# Mutating a minibinder against ribulose-phosphate 3-epimerase

The target is ribulose-phosphate 3-epimerase from Mesomycoplasma.

Target sequence: MALNLFSVIKILKKLQILGLKYCHIDFADGIYVPNFGANYQIAEYLIKLFPKIEFDAHLMCVNSIEKIEKLVKIGFRTIFLPAEQITKSSFEKLNQNFPDINFGLMIQAKQKIKHFSEIISLAKVVLLMTINKIGGVGEMLNSKLFSKIEQIRFLNKEIKIYTDGGLRKYNWNDFLRKKVDVAIGGNIIFSYENFLEFSKLWQKTKKCN

Starting binder: EKYNLEFVADKNGNLRIKVSEDASEEAVEEMLRLLDEVKEDYREMAAEDDDGDDGVSYLFAKNLFRIRFVIDDDD

Folding the sequences together gives this model.
Amino acid sequence: MALNLFSVIKILKKLQILGLKYCHIDFADGIYVPNFGANYQIAEYLIKLFPKIEFDAHLMCVNSIEKIEKLVKIGFRTIFLPAEQITKSSFEKLNQNFPDINFGLMIQAKQKIKHFSEIISLAKVVLLMTINKIGGVGEMLNSKLFSKIEQIRFLNKEIKIYTDGGLRKYNWNDFLRKKVDVAIGGNIIFSYENFLEFSKLWQKTKKCN
Amino acid sequence: EKYNLEFVADKNGNLRIKVSEDASEEAVEEMLRLLDEVKEDYREMAAEDDDGDDGVSYLFAKNLFRIRFVIDDDD
């Protein structure tokens, strides 16, 4: 575990040099899901070490609202919360208390969109889990879960749809056809063995001020 | 910023990286070399997990950091 943290730092150093802007960190408490993710100390260390990268916190924890003040102080700019832990009143208070934070709603495979209609109508982003079991590794895309995207956009036309889980080299087009805005993924980017393939897709663009 | 790394998926499953319009050929070559180093770092980290048919399992990476892939950003 400690050796893997050094490897993560080595990788993120190079990705920051290459201009990586966003990084998504999973927090898992072993209760909400049977696995553990980042803790506050590791996350704070990474954020301080990589000031050019903006970090998302993805909470897979019981009592997630109680963690928000600390995560904001650490430096997270986007925080995804389990939707079942949020009421309209608590979501409004979160947005009032932390107006600079982008709060998103995590919605899991077995959860129905209609049960969250009020908070979805207020949200700017949903994190739709596209796998049946979260918090682990190796789960396959459940493409039937994409039907929820239309339901979410019926409730809120402007909402951004992020997905998490099941993204593979062979199924990119499924995400495109369903108009997913952002897919959260991990090791897939390192499945490309051919450096020439990557360079053929290189584009020039002007730097943003 | 010499570089502006953005992981963008197109309809063919290809990945793209954006570079400043005024980036030199030397800067592009260094970017490609650095990406090769990142791939090797991942290979070394993955030595704890066996390679599967769908690539390397990175439980560690999944538990510590993950990447945003922007969808449908074809120019």
């Amino acid at each position: 575990m400690a050796l893997n943290l050094f490897s993560v730092i080595k990788i993120l150093k190079k990705l920051q040099i290459l201009g990586l802007k966003y990084c998504h960190i999973d927090f898992a408490d072993g209760i909400y899901v049977p696995n553990f993710g980042a803790n506050y100390q590791i996350a704070e260390y990474l954020i301080k070490l990589f000031p050019k990268i903006e970090f998302d916190a993805h909470l897979m924890c019981v009592n997630s609202i109680e963690k928000i003040e600390k995560l904001v102080k650490i430096g997270f700019r986007t925080i995804f919360l389990p939707a079942e832990q949020i009421t309209k009143s608590s979501f409004e208070k979160l947005n009032q208390n932390f107006p600079d934070i982008n709060f998103g709603l995590m919605i899991q495979a077995k959860q129905k969109i209609k049960h969250f209609s009020e908070i979805i109508s207020l949200a700017k982003v949903v994190l739709l889990m596209t796998i049946n079991k979260i918090g682990g590794v190796g789960e396959m895309l459940n493409s039937k879960l994409f039907s929820k995207i239309e339901q979410i956009r019926f409730l809120n036309k402007e909402i951004k749809i992020y997905t998490d889980g099941g993204l593979r080299k062979y199924n990119w087009n499924d995400f495109l056809r369903k108009k997913v805005d952002v897919a959260i993924g991990g090791n897939i980017i390192f499945s490309y063995e051919n450096f020439l393939e990557f360079s053929k897709l290189w584009q020039k663009t002007k730097k943003c001020n | 910023e010499k570089y502006n790394l953005e992981f963008v998926a197109d309809k063919n499953g290809n990945l793209r990286i954006k570079v400043s319009e005024d980036a030199s050929e030397e800067a592009v070559e260094e970017m490609l070399r650095l990406l090769d180093e990142v791939k090797e770092d991942y290979r070394e980290m993955a030595a704890e997990d066996d390679d599967g048919d769908d690539g390397v399992s990175y439980l560690f990476a999944k538990n510590l950091f993950r990447i945003r892939f922007v969808i449908d950003d074809d120019d």

None of these binders has been made or tested, so every structure and binding effect here is a computed prediction.

## 1. V70L

The binder mutation V70L leaves predicted binding about the same. In the binder's third strand, valine only grazes target D181, and leucine adds just a brush with V182. The extra carbon seems to have little to bury itself against. The starting design remains our template, the best design so far.

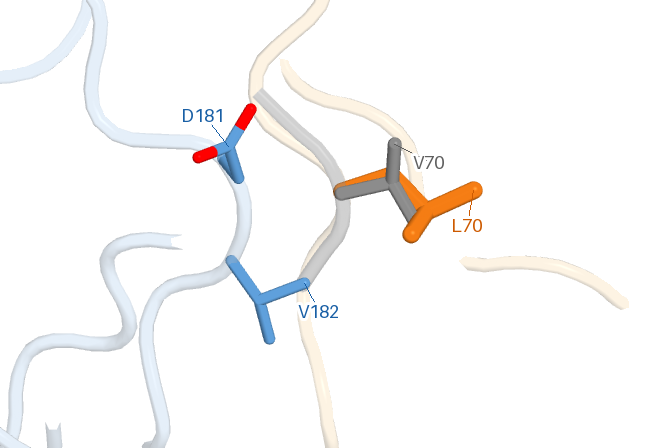
V70L beside target D181 and V182, with the old side chain gray, the new one orange and target residues blue. The close-ups each come from a single predicted structure, whose polar contacts are dashed; a bond that most other predictions lack is treated as absent in the text.

## 2. A9Y

A9Y brings a predicted gain. Alanine in the binder's first strand rests against target W172. Tyrosine keeps that contact and hydrogen-bonds to target Y192, suggesting that a ring with a polar tip suits this aromatic patch. This candidate becomes the template.

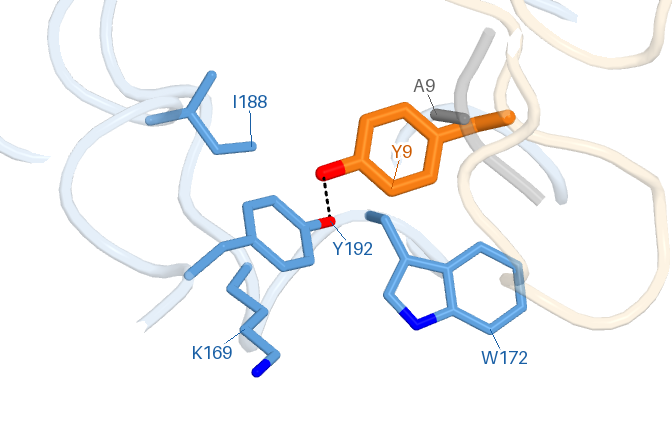
A9Y among target K169, W172, I188 and Y192.

## 3. K62P + N63S + L64I

Together, K62P + N63S + L64I give a predicted loss. All three lie in the binder's second helix. Proline gives up lysine's hydrogen bond to the backbone of target G136 and its contact with V137. Serine loses asparagine's bond to the backbone of target F36, while isoleucine keeps target A38 but leaves V8. Proline may also strain the helix, though no single mutation can be blamed.

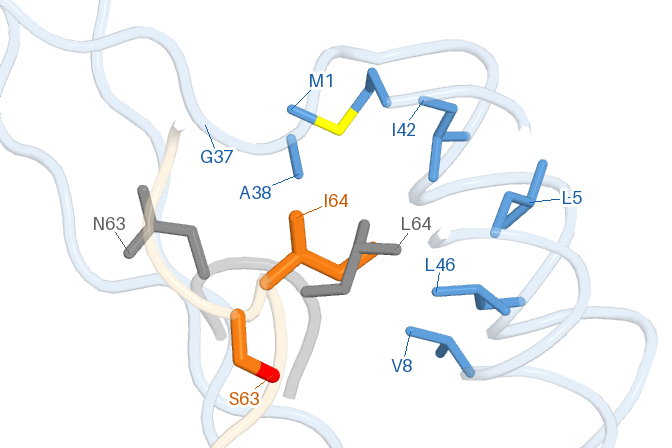
L64I and N63S near target V8, G37, A38 and I42.

## 4. F65L

With F65L, the prediction hardly moves. Phenylalanine, in the loop after the binder's second helix, touches target V8, I11, L12 and C23, and leucine retains all but C23. This greasy patch apparently does not require a ring. The template keeps F65.

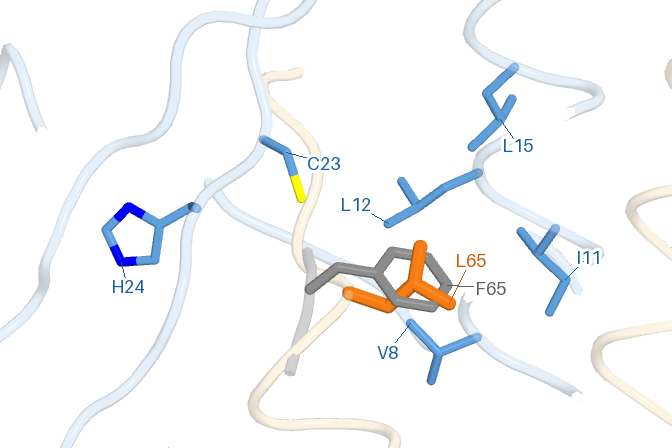
F65L with target V8, I11, L12 and C23.

## 5. V19P

V19P comes out as a predicted loss. Valine in this binder loop skims target T205, K206 and K207. Proline settles against target W202 instead, and neighboring binder K18 loses touch with target T205. This trade of contacts does not clearly explain the result.

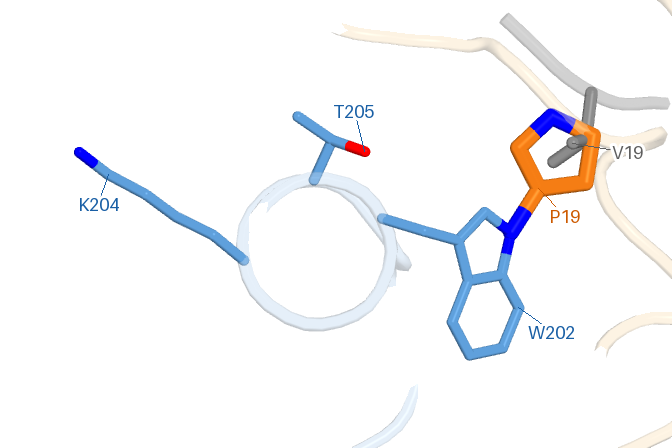
V19P near target W202, K204 and T205.

## 6. K18Q + V28D + K62N

K18Q + V28D + K62N produces a large predicted loss. In the template, binder K18 leans on target T205, binder K62 engages target G136 and V137, and V28 in the binder's first helix has no lasting partner on the target. The candidate cannot be placed reliably, so its contacts are unknown. Removing lysines while putting a charge at a hydrophobic helix position could disturb the interface, the fold or both.

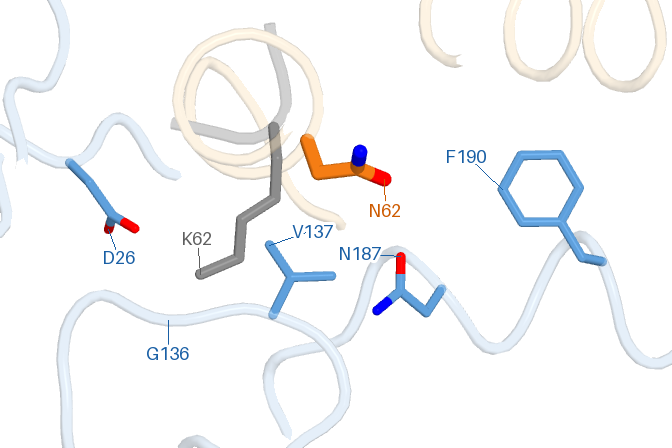
K62N with target D26, G136 and V137.

## 7. V19P + I71V

Predicted binding is roughly level for V19P + I71V. Proline again meets target W202. In the binder's third strand, I71 nestles among target F175, L176, V180 and V182 and shares a backbone hydrogen bond with D181, and valine holds none of these. The binder also shifts and finds contacts elsewhere, which may compensate, so this is weak evidence that I71 is dispensable. Neither mutation is kept.

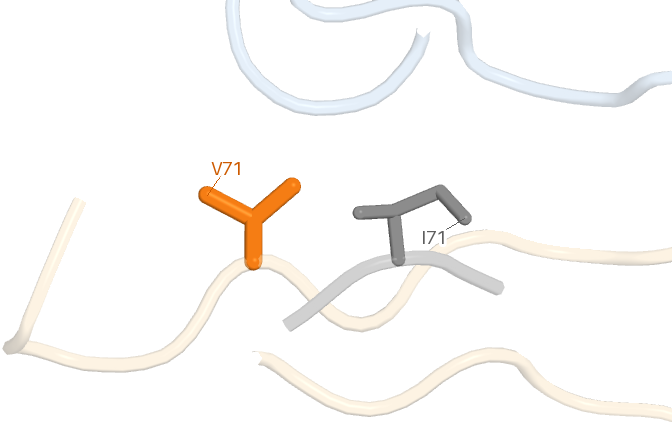
I71V with the old binder laid onto the new pose and no target residue near enough to draw.

## 8. Y3F + E29D + L32R

Y3F + E29D + L32R makes no clear predicted difference. Either ring at binder loop position 3 lies against target L18. In the first helix, the shorter aspartate drops a salt bridge to target K200, and arginine trades leucine's contact with target L196 for a light touch on F198 and S199. Those interactions may matter little, or be offset by new ones such as binder L35 against target F198. The template stands.

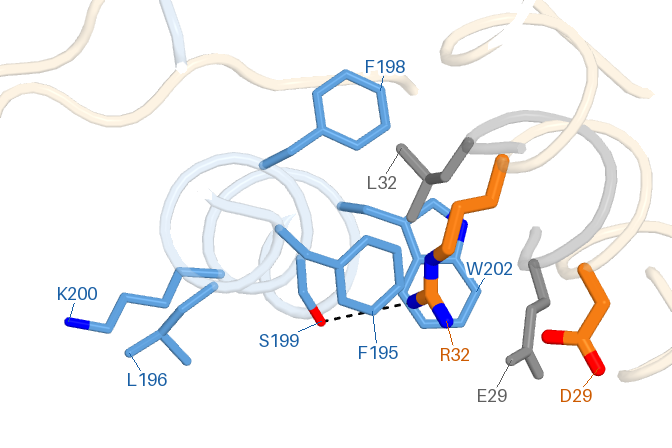
L32R and E29D facing target L196, F198, S199 and K200.

## 9. Y3F + E21D + F69I

A predicted gain follows from Y3F + E21D + F69I. Binder F3 stays against target L18, and loop position 21 moves from target K206 to K204. In the third strand, isoleucine keeps the backbone bond to target A183 and the contact with I189, but gives up the ring's reach to L167, G185 and I188.

Elsewhere, binder Y42 gains a hydrogen bond to target N187, and binder F65 and I67 reach target F190 and L20, respectively. A smaller residue at 69 may let its neighbors settle better, but its effect is not isolated. All three mutations enter the template.

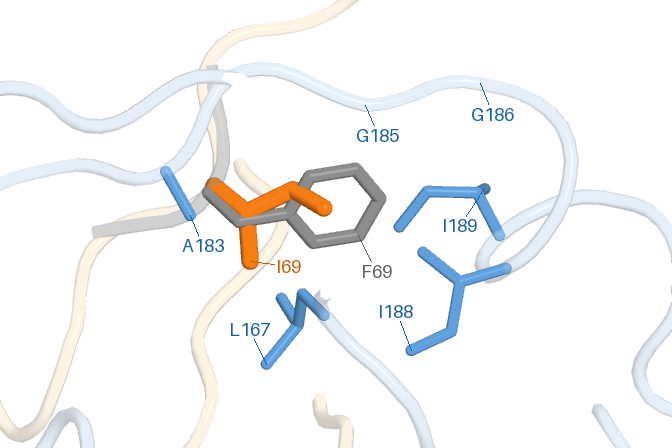
F69I among target L167, A183, G185, I188 and I189.

## 10. V19P

On the updated template, V19P is predicted to be neutral. Binder V19 now already touches target W202, and proline simply does the same, so valine stays. The contrast with candidate 5 shows that a mutation's predicted effect depends on the sequence around it.

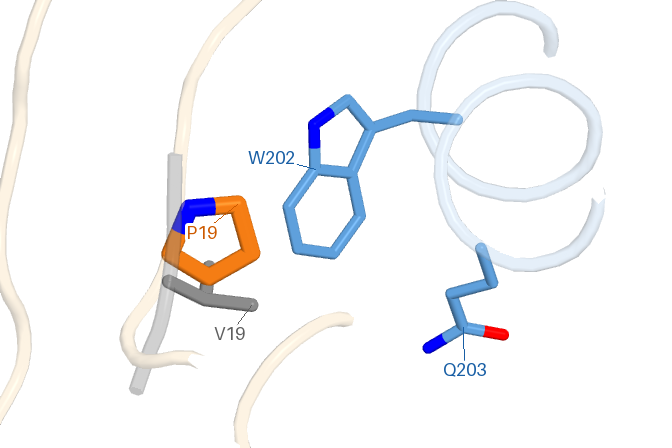
V19P beside target W202 and Q203.

## 11. K18R + D74A

K18R + D74A yields neither a predicted gain nor a loss. Both positions lie in binder loops and form no persistent contact with the target before or after, which probably explains the tolerance. The template is unchanged.

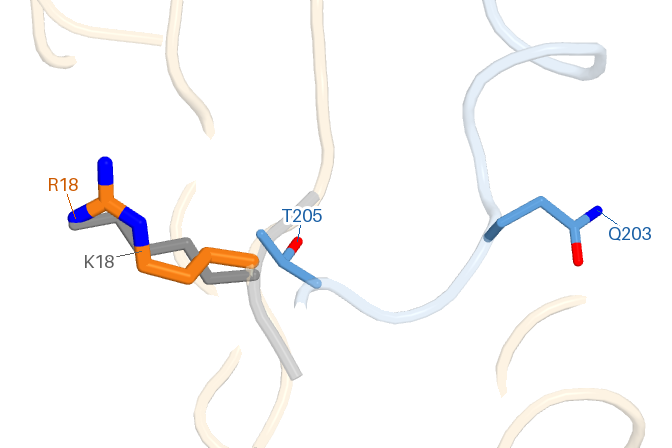
K18R near target Q203 and T205.

## 12. Y9F + D41G

For Y9F + D41G, the result is a predicted loss. Phenylalanine keeps target L167 and I188 but lets go of W172. In the binder's first helix, D41 forms salt bridges with target K10 and K14, whereas glycine merely brushes target I11. Lost charge pairing and a floppier helix are plausible causes, although Y9F may contribute too.

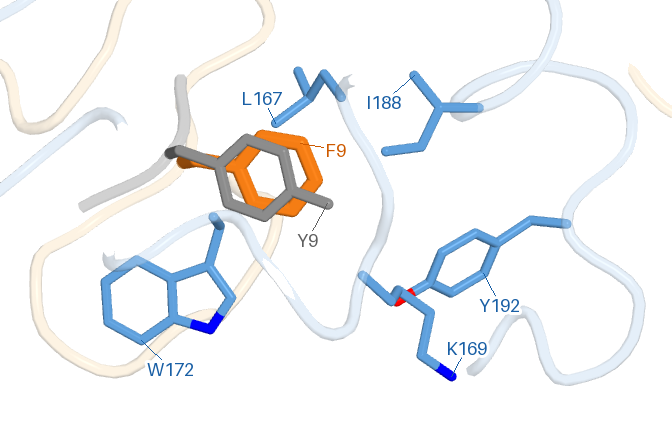
Y9F with target L167, W172, I188 and Y192.

## 13. D21Q + L64V

D21Q + L64V leads to a predicted loss. Binder position 21 exchanges target K204 for K206 and a backbone bond with T205. Binder L64 reaches target V8, A38 and I42, while the shorter valine sits by I25, D26, G37 and A38. Next door, binder N63 loses its backbone bond to target D26. Valine branches close to the backbone and may seat this helix poorly, but the two mutations cannot be separated.

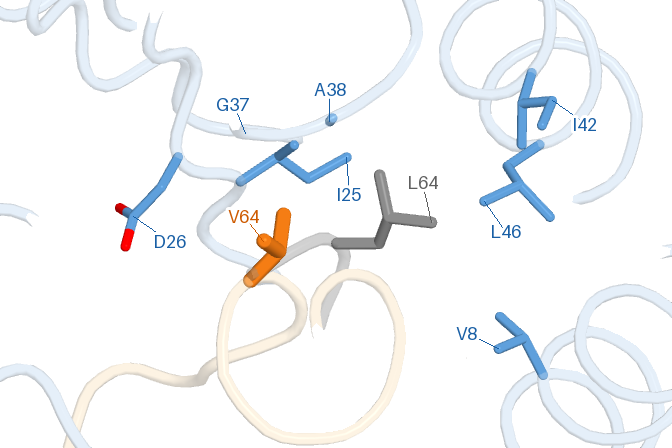
L64V among target V8, I25, D26, A38 and I42.

## 14. L15P + N63I

The pair L15P + N63I registers a predicted loss. In the binder's second strand, proline keeps target Y192 and F198 but swaps I189 for L201. Isoleucine abandons asparagine's backbone bond with target D26 and moves to target V8, L12 and C23. A hydrophobic residue may pull the helix away from its polar partner, and proline, lacking a backbone NH, may weaken the strand.

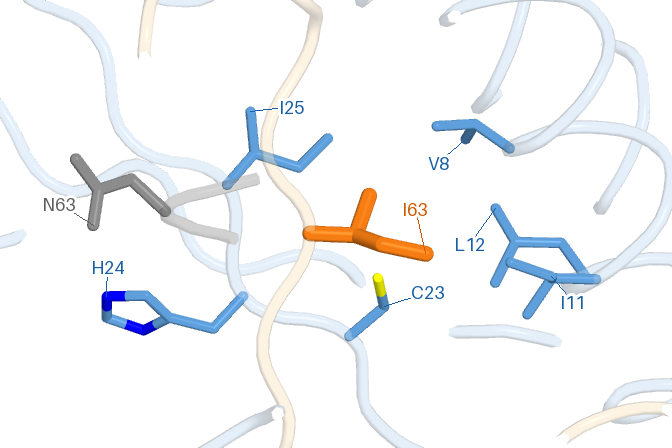
N63I near target V8, L12 and C23, with the old binder laid onto the new pose.

## 15. F65M + I67F

F65M + I67F delivers a predicted gain. Methionine keeps target I11 and L12, adds V8 and C23, and releases L15 and F190. The new ring at binder position 67 takes over target L15 and F190 and adds I189, preserving the L20 contact and the backbone bond to G185. A flexible chain and a broad ring appear to share this hydrophobic surface well, and both are kept.

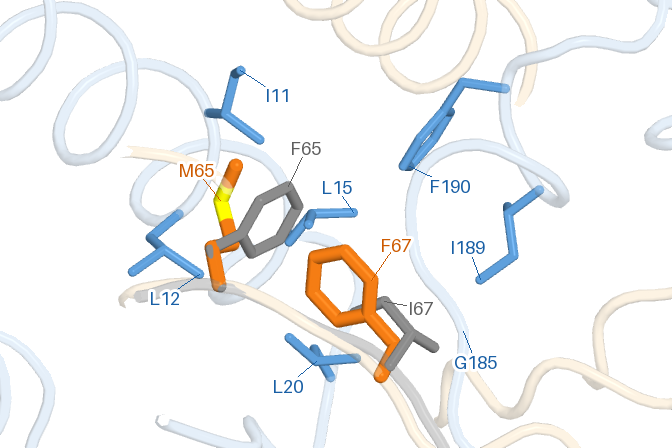
I67F and F65M against target I11, L12, L15, L20, I189 and F190.

## What this target wants

Candidate 15 is the best design overall, with a large predicted gain over the start and a confidently modelled interface. It carries Y3F + A9Y + E21D + F65M + I67F + F69I.

Final binder: EKFNLEFVYDKNGNLRIKVSDDASEEAVEEMLRLLDEVKEDYREMAAEDDDGDDGVSYLFAKNLMRFRIVIDDDD

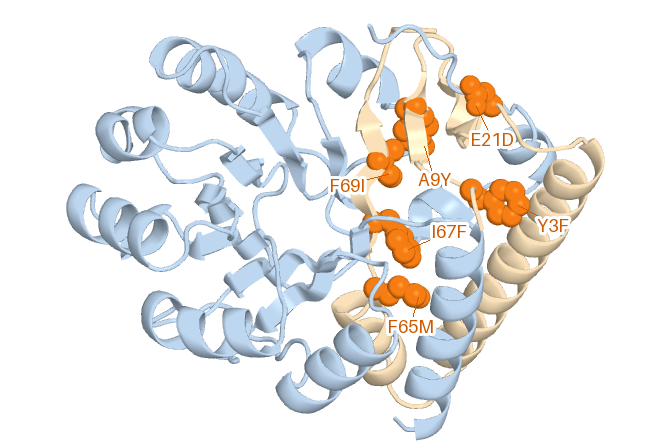
The final complex, with the target pale blue, the binder pale orange and side chains that differ from the start as orange spheres.

The predictions favor a hydrophobic core running from the binder's second helix into its third strand. That means leucine at 64 for target V8 and I42, methionine at 65 paired with phenylalanine at 67 for the surface around target L12, L15 and F190, and a side chain at 69 that need be no larger than isoleucine. Binder R66 and R68, never varied, supply positive charges for target D26, D164 and D56.

Around that core, they favor tyrosine at binder position 9 for target W172 and Y192. Evidence from combined mutations also supports keeping an acid at 41 opposite target K10 and K14, leucine at 15 by target I189, and polar K62 and N63 near target D26.

The changes to avoid, mostly seen in combination, are proline at binder positions 15 or 62, glycine at 41, valine or isoleucine at 64, and especially K18Q + V28D + K62N. Proline at 19 offers no predicted benefit, and neither do the substitutions tried at fringe positions 70 and 74.